Researcher: The target is a glyoxalase-like domain-containing protein from Pseudomonadota, and the binder is a nanobody that sits against helices and loops on its surface.

The target sequence is: MSPLPLPSAVVFAKDVARLAAFYEAVAGLVARERAADHVVLETPGFQLVVHGLPKRVAAAIEIGVPPRVREDVPIKLALPVASIAEARRQAAALGGRIAPPARAWEARGFRACDGHDPEGNVFQVRETAGG

The starting nanobody, numbered sequentially rather than by an antibody scheme, is: QVQLQESGGGLVQPGGSLRLSCAASGFTSSSPGMSWVRQAPGEGREWVSFITDSRGRTIYADSVKGRFTIARDNVKNTLYLLMDSLKSDDTAVYYCAKYAEDSTGTYTLYWGQGTQVTVSS

In silico complex, binder last:
């Protein structure tokens, strides 16, 4: 019997290399595959695919610096990290942002904090709550 | 006082080269990465290149990959952009940008004043 595919999400990117590098550094994901139009990133039990938008669509999109945060999307990635503080530092280093420590909160055995990537997509990072 | 000051812009013919510099001062913590951003006439700001603070990882926009090189001198606290094989499309004001942590733990984006690059025959 073939095992089921990993649970996965696809993030569409105007700039694949930039966005993949962001999630590698911030969430410690490991690149399994790199191609011209996508990068497959993994952590145990989950795959994140950073996939280029079609060239025509990408050319029509302007991503500002800083990006406009896309707060009205119906889905938010939630990624485990060893340290939210280190993730916050890495996010800023790579053109994104994780909210200040005052905005962090606890639930279900973890601490969480929201942020956005360099293209303005929102995500959440989670670290194990002190035990 | 946090300051970023760009220099090295100018007029150059297509196929030419330029080296931009950005002097950074007033940053007190180990800094997150620095970037170059450009703005062509009548356009929004476009990300060009990025370099991380400690490991020197470099990332380039597809439009400049293979032609531009970002580098940093941590002793001089200076960011560089080496531009080769310049095209008319590269005409823009080039800004240096840097995130730095403020007292609340928020990273704030700081900008330089920009330096004009004009590529024309």
């Amino acid at each position: 019997m073939s095992p089921l595919p990993l649970p996965s999400a696809v993030v569409f990117a105007k700039d694949v290399a930039r966005l993949a590098a962001f999630y590698e550094a911030v969430a410690g994901l490991v690149a399994r595959e790199r191609a011209a139009d996508h990068v497959v990133l993994e952590t145990p039990g989950f795959q994140l695919v950073v996939h280029g938008l079609p060239k025509r669509v990408a050319a029509a999109i302007e991503i500002g610096v800083p990006p406009r945060v896309r707060e009205d999307v119906p889905i938010k990635l939630a990624l485990p990290v060893a340290s939210i503080a280190e993730a916050r530092r890495q996010a800023a280093a790579l053109g994104g942002r994780i909210a200040p420590p005052a905005r962090a909160w606890e639930a279900r055995g973890f601490r969480a904090c929201d942020g956005h990537d360099p293209e303005g997509n929102v995500f959440q990072v989670r670290e194990t709550a002190g035990g | 006082q946090v300051q970023l000051q760009e220099s090295g812009g100018g007029l150059v013919q297509p196929g030419g080269s330029l080296r931009l510099s950005c002097a950074a001062s007033g940053f007190t913590s180990s800094s997150p990465g620095m970037s170059w951003v450009r703005q062509a006439p009548g356009e929004g700001r476009e990300w060009v290149s990025f370099i991380t603070d400690s490991r020197g990882r470099t990332i380039y926009a597809d439009s400049v990959k293979g032609r531009f090189t970002i580098a940093r001198d941590n002793v001089k606290n200076t960011l560089y952009l080496l531009m080769d094989s310049l095209k008319s499309d590269d005409t823009a004001v080039y800004y240096c940008a840097k995130y730095a942590e403020d007292s609340t733990g928020t990273y704030t984006l700081y900008w330089g004043q920009g330096t004009q690059v004009t590529v024309s025959s």

What makes up the site?

Modeller: The target offers helical stretches around Arg18 and from Arg88 to Leu94, plus loops carrying Val65, Arg97 and Pro100. All structures and mutation effects here are computed predictions, not measurements.

Researcher: In the binder's CDR1, Gly33 just grazes target Ala93. What does G33Y do?

Modeller: It is predicted to impair binding, so the start remains the running best. The mutant has no reliable pose; possibly the ring cannot fit so near the helix.

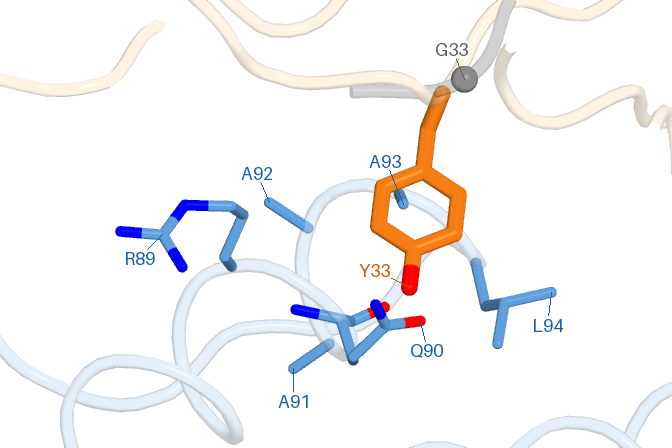
G33Y laid onto the earlier pose, with the old residue gray, the new one orange and target Arg89 to Leu94 blue. The close-ups each come from a single predicted structure, whose polar contacts are dashed; some don't hold up in repeat predictions, and the text doesn't count them.

Researcher: Thr106 in CDR3 rests on target Pro100. How does T106D fare?

Modeller: It is predicted to be highly beneficial and becomes the running best. Aspartate keeps that contact and forms a salt bridge with target Arg97, the likely source of the gain.

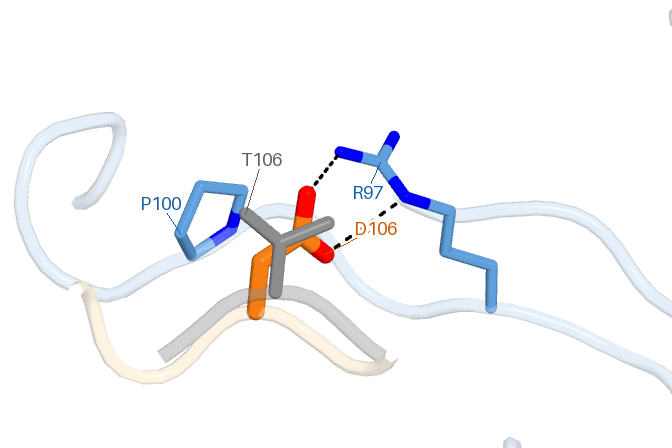
T106D with target Arg97 and Pro100.

Researcher: And F50L, in CDR2? The phenylalanine lies against target Arg18, Ala93, Leu94 and Gly95.

Modeller: This mutation is predicted to improve binding and is carried forward. Leucine contacts only target Leu94. A smaller hydrophobic side chain may fit more comfortably here, even though it touches less.

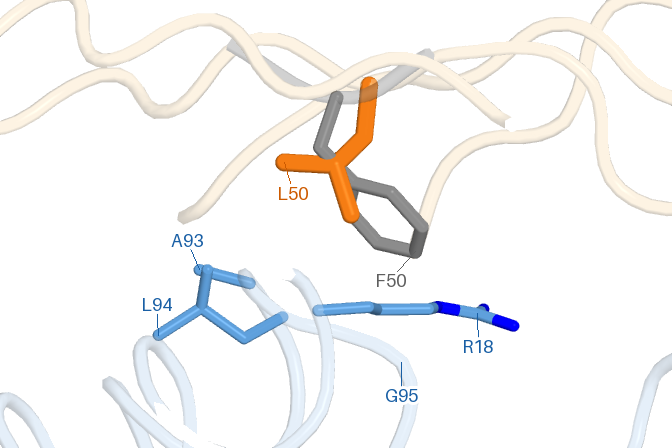
F50L with target Arg18, Ala93, Leu94 and Gly95.

Researcher: Binder Asp106 pairs with target Arg97 and touches Pro100. What about D106R?

Modeller: That is predicted to be severely damaging, so aspartate stays. No dependable pose emerges, plausibly because a positive charge facing target Arg97 turns attraction into repulsion.

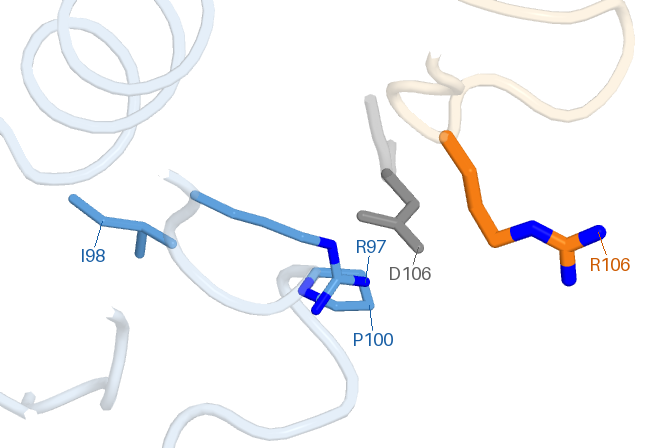
D106R with target Arg97, Ile98 and Pro100.

Researcher: CDR2's Arg57 meets target Ala21, forms a salt bridge with Glu24 and lies near the similarly charged Arg34. What follows from R57K?

Modeller: It is predicted to be neutral and is not kept. Lysine only brushes target Ala21, while binder Thr52 and Ile59 lose contact with target Leu94 and Arg18, respectively. Relief from repulsion might offset the losses, or those contacts may matter little.

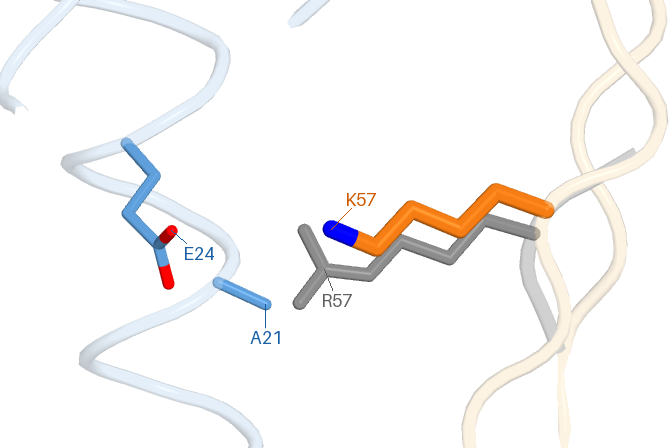
R57K with target Ala21 and Glu24.

Researcher: Suppose binder Asp106, beside target Arg97 and Pro100, takes the mutation D106Y?

Modeller: The change is predicted to be deleterious, and the running best stands. Tyrosine hydrogen-bonds to target Arg97 and lies against it, Ala99 and Pro100. That arginine also gains a contact with binder Tyr99 and a backbone hydrogen bond with binder Tyr107. Apparently these do not make up for the charge pair.

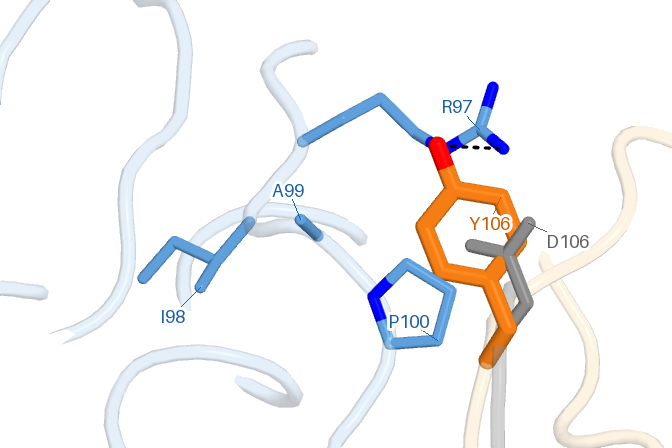
D106Y with target Arg97 to Pro100.

Researcher: Thr104 in CDR3 skims target Pro100 and Pro101. How about T104V?

Modeller: It is predicted to be tolerated, but is not adopted. Valine skims the same prolines, and binder Pro32 loses contact with target Arg89. The position seems too peripheral for added hydrophobicity to count.

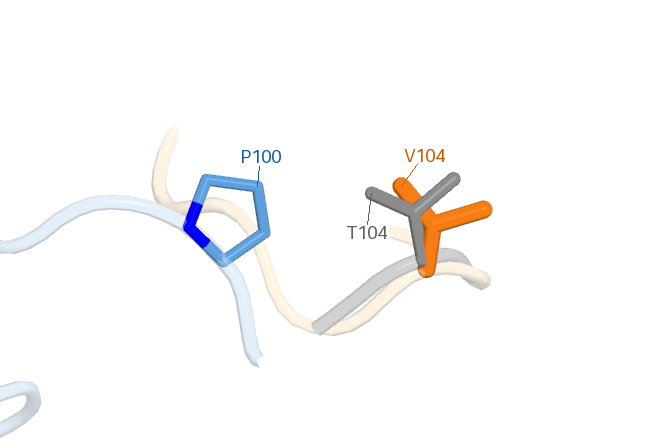
T104V with target Pro100.

Researcher: Y107F removes the hydroxyl from a CDR3 ring lying on target Arg88, Arg89 and Ala92. What happens?

Modeller: The effect is predicted to be neutral, so tyrosine stays. Phenylalanine holds the same contacts, although binder Pro32 again parts from target Arg89. The ring probably does the packing without needing the hydroxyl.

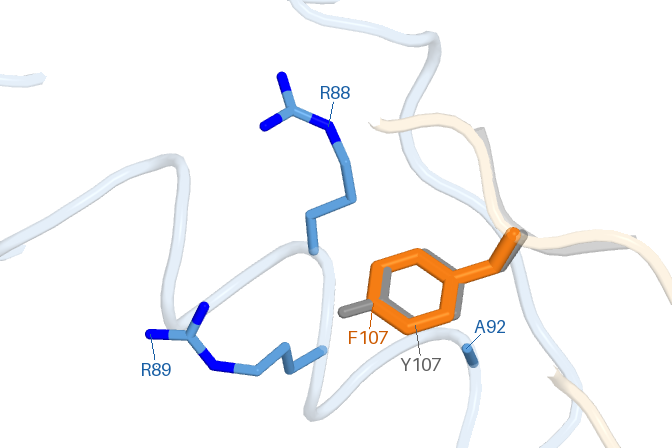
Y107F with target Arg88, Arg89 and Ala92.

Researcher: Tyr99, also in CDR3, sits against target Ala92. What does Y99V do?

Modeller: This mutant is predicted to be advantageous and becomes the running best. Valine still meets target Ala92. Binder Arg57 is no longer near target Arg34, and binder Ile59 leaves target Arg18. A compact side chain may let the nanobody settle better, though the contacts give no clear explanation.

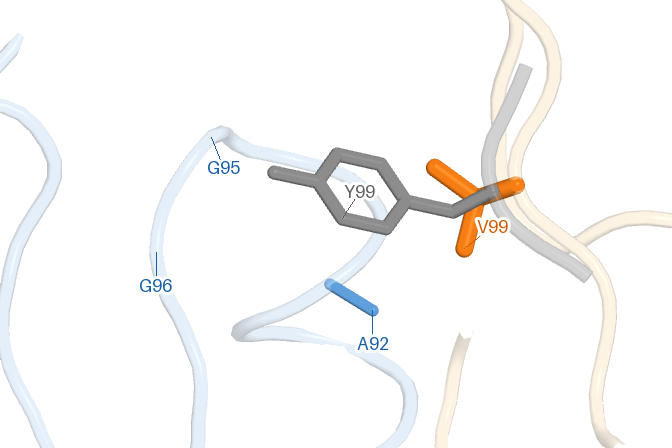
Y99V with target Ala92, Gly95 and Gly96.

Researcher: With Val99 in place, what about L50F, where the binder's leucine touches target Leu94?

Modeller: Restoring phenylalanine is predicted to impair binding, so leucine remains. The ring also meets target Leu94, so the contacts alone do not explain it. Leucine is favored in both backgrounds, suggesting a better match of shape.

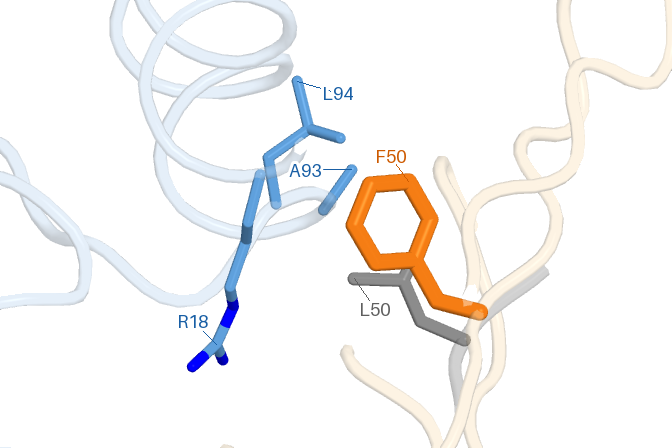
L50F with target Arg18, Ala93 and Leu94.

Researcher: D106W replaces the binder aspartate that engages target Arg97 and Pro100. How does it compare?

Modeller: It is predicted to be strongly deleterious and is dropped. The mutant cannot be placed with confidence. Losing the negative charge while adding a bulky ring is the likely cause.

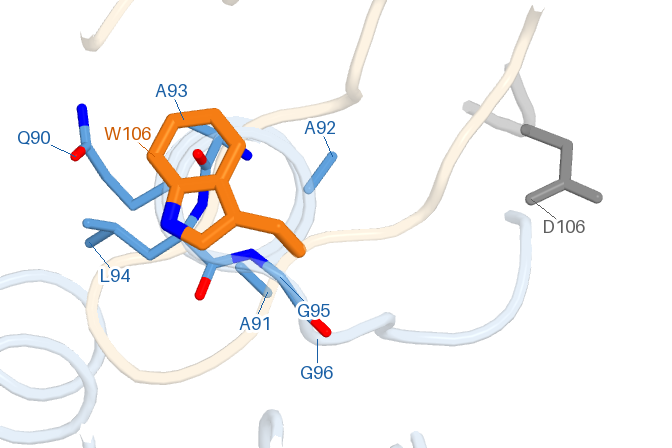
D106W laid onto the earlier pose, with target Gln90 to Gly96.

Researcher: CDR3's Gly105 lightly touches target Arg88, Pro100 and Pro101. What comes of G105K?

Modeller: Lysine is predicted to be tolerated, leaving the running best unchanged. It rests on target Pro101, a contact that seems to add little.

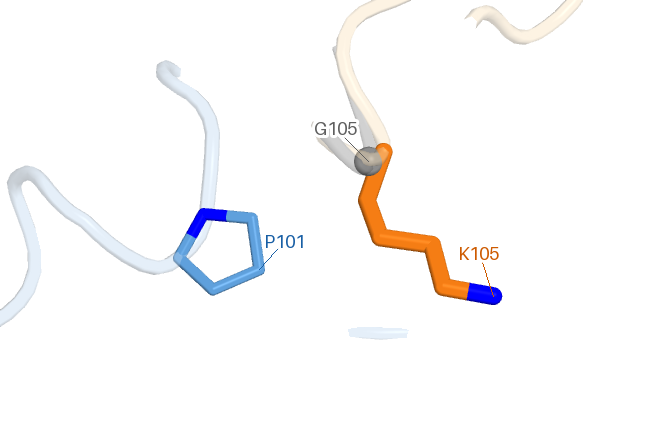
G105K with target Pro101.

Researcher: And G105R, at that same lightly engaged glycine?

Modeller: This is predicted to be neutral, and glycine stays. Arginine reaches target Pro101 but also nears the positive Arg88. Since lysine fares similarly, there is probably room here for a long side chain, with little reward.

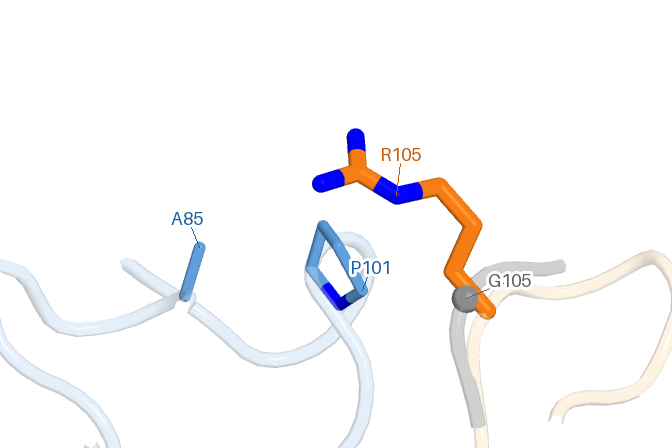
G105R with target Ala85 and Pro101.

Researcher: G33M puts a flexible side chain where binder Gly33 grazes target Ala93. What is the result?

Modeller: It is predicted to be damaging and is set aside. Methionine contacts target Ala93, but binder Thr52, Arg57 and Val99 lose their respective contacts with target Leu94, Ala21 and Ala92. Together with G33Y, this suggests that bulk here props the surfaces apart.

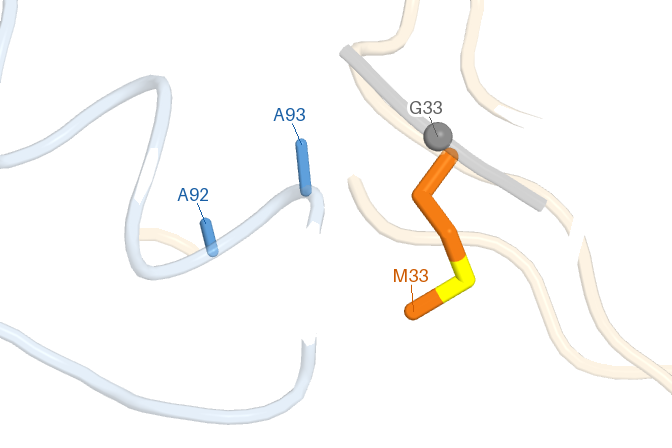
G33M with target Ala92 and Ala93.

Researcher: Asp53 in CDR2 forms a salt bridge with target Arg89. How does D53L fare?

Modeller: The mutation is predicted to be neutral and is not carried forward. Leucine makes no lasting target contact, so the bridge may bring little net benefit, as is common when water competes for the charges.

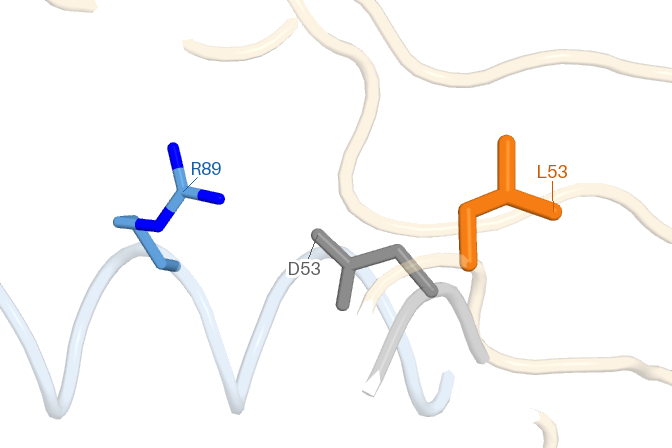
D53L with target Arg89.

Researcher: Next door, binder Ser54 brushes target Gln90. What about S54M?

Modeller: It is predicted to be tolerated, without displacing the running best. Methionine makes glancing contact with target Glu86, Arg89 and Gln90, polar residues that probably offer it no hydrophobic pocket.

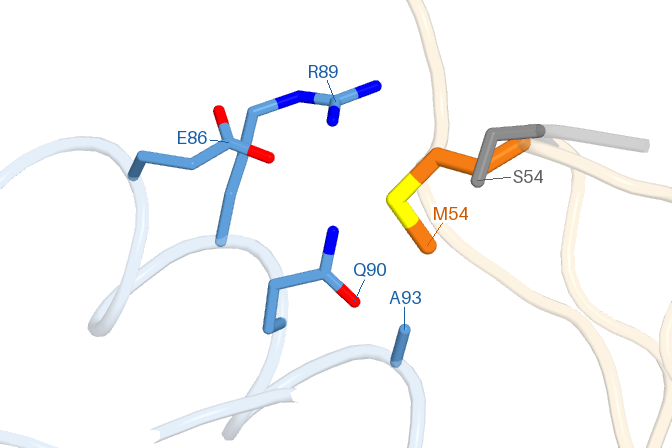
S54M with target Glu86, Arg89, Gln90 and Ala93.

Researcher: What if D53V replaces the binder aspartate paired with target Arg89?

Modeller: Valine is predicted to be neutral, so aspartate is retained. Like leucine, it finds no stable partner on the target, supporting the inference that this bridge is dispensable.

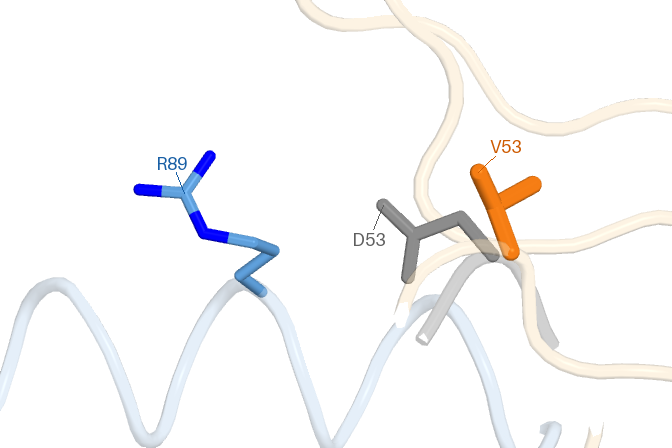
D53V with target Arg89.

Researcher: Binder Arg57 now rests on target Ala21. What does R57G do?

Modeller: Removing the side chain is predicted to be tolerated, and the running best holds. Glycine has no persistent target contact, while binder Thr52 gains one with target Ala93. As with R57K, the arginine appears to contribute little overall.

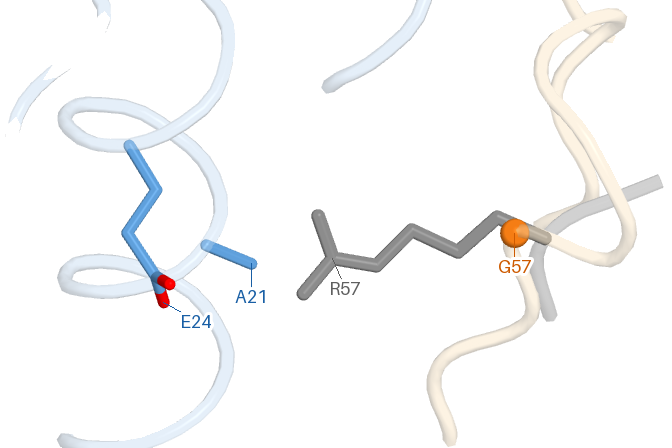
R57G with target Ala21 and Glu24.

Researcher: Which design is best overall?

Modeller: The one combining T106D, F50L and Y99V. Together they are predicted to improve binding greatly over the start, with a confidently modelled interface.

Its sequence is: QVQLQESGGGLVQPGGSLRLSCAASGFTSSSPGMSWVRQAPGEGREWVSLITDSRGRTIYADSVKGRFTIARDNVKNTLYLLMDSLKSDDTAVYYCAKVAEDSTGDYTLYWGQGTQVTVSS

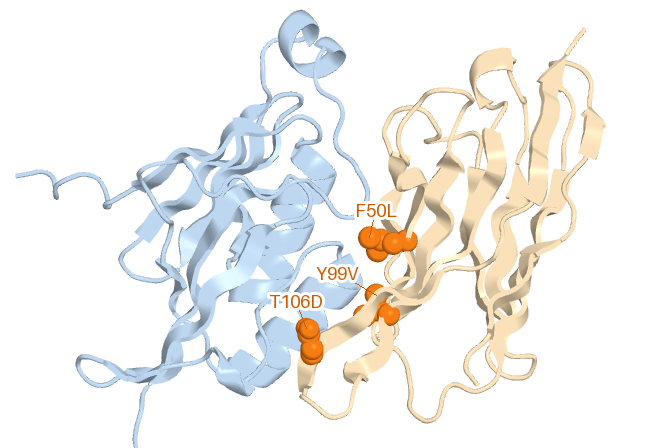
The final complex, with the target pale blue, the binder pale orange and the side chains from F50L, Y99V and T106D as orange spheres.

Researcher: So what does this target want from a binder?

Modeller: Above all, the predictions favor aspartate at binder position 106, facing target Arg97. Against the target helix they favor compact hydrophobic side chains over aromatic ones at binder positions 50 and 99: leucine on target Leu94 and valine on target Ala92. Either tyrosine or phenylalanine serves at binder position 107. Framework Val37 and Trp111 meet target Val65, and framework Trp47 meets target Arg18, though no mutant tests their importance.

Binder positions 53, 54, 57, 104 and 105 accept the mutations tried without predicted gain. The predictions argue against bulk in place of binder Gly33, and against a positive or aromatic side chain in place of binder Asp106.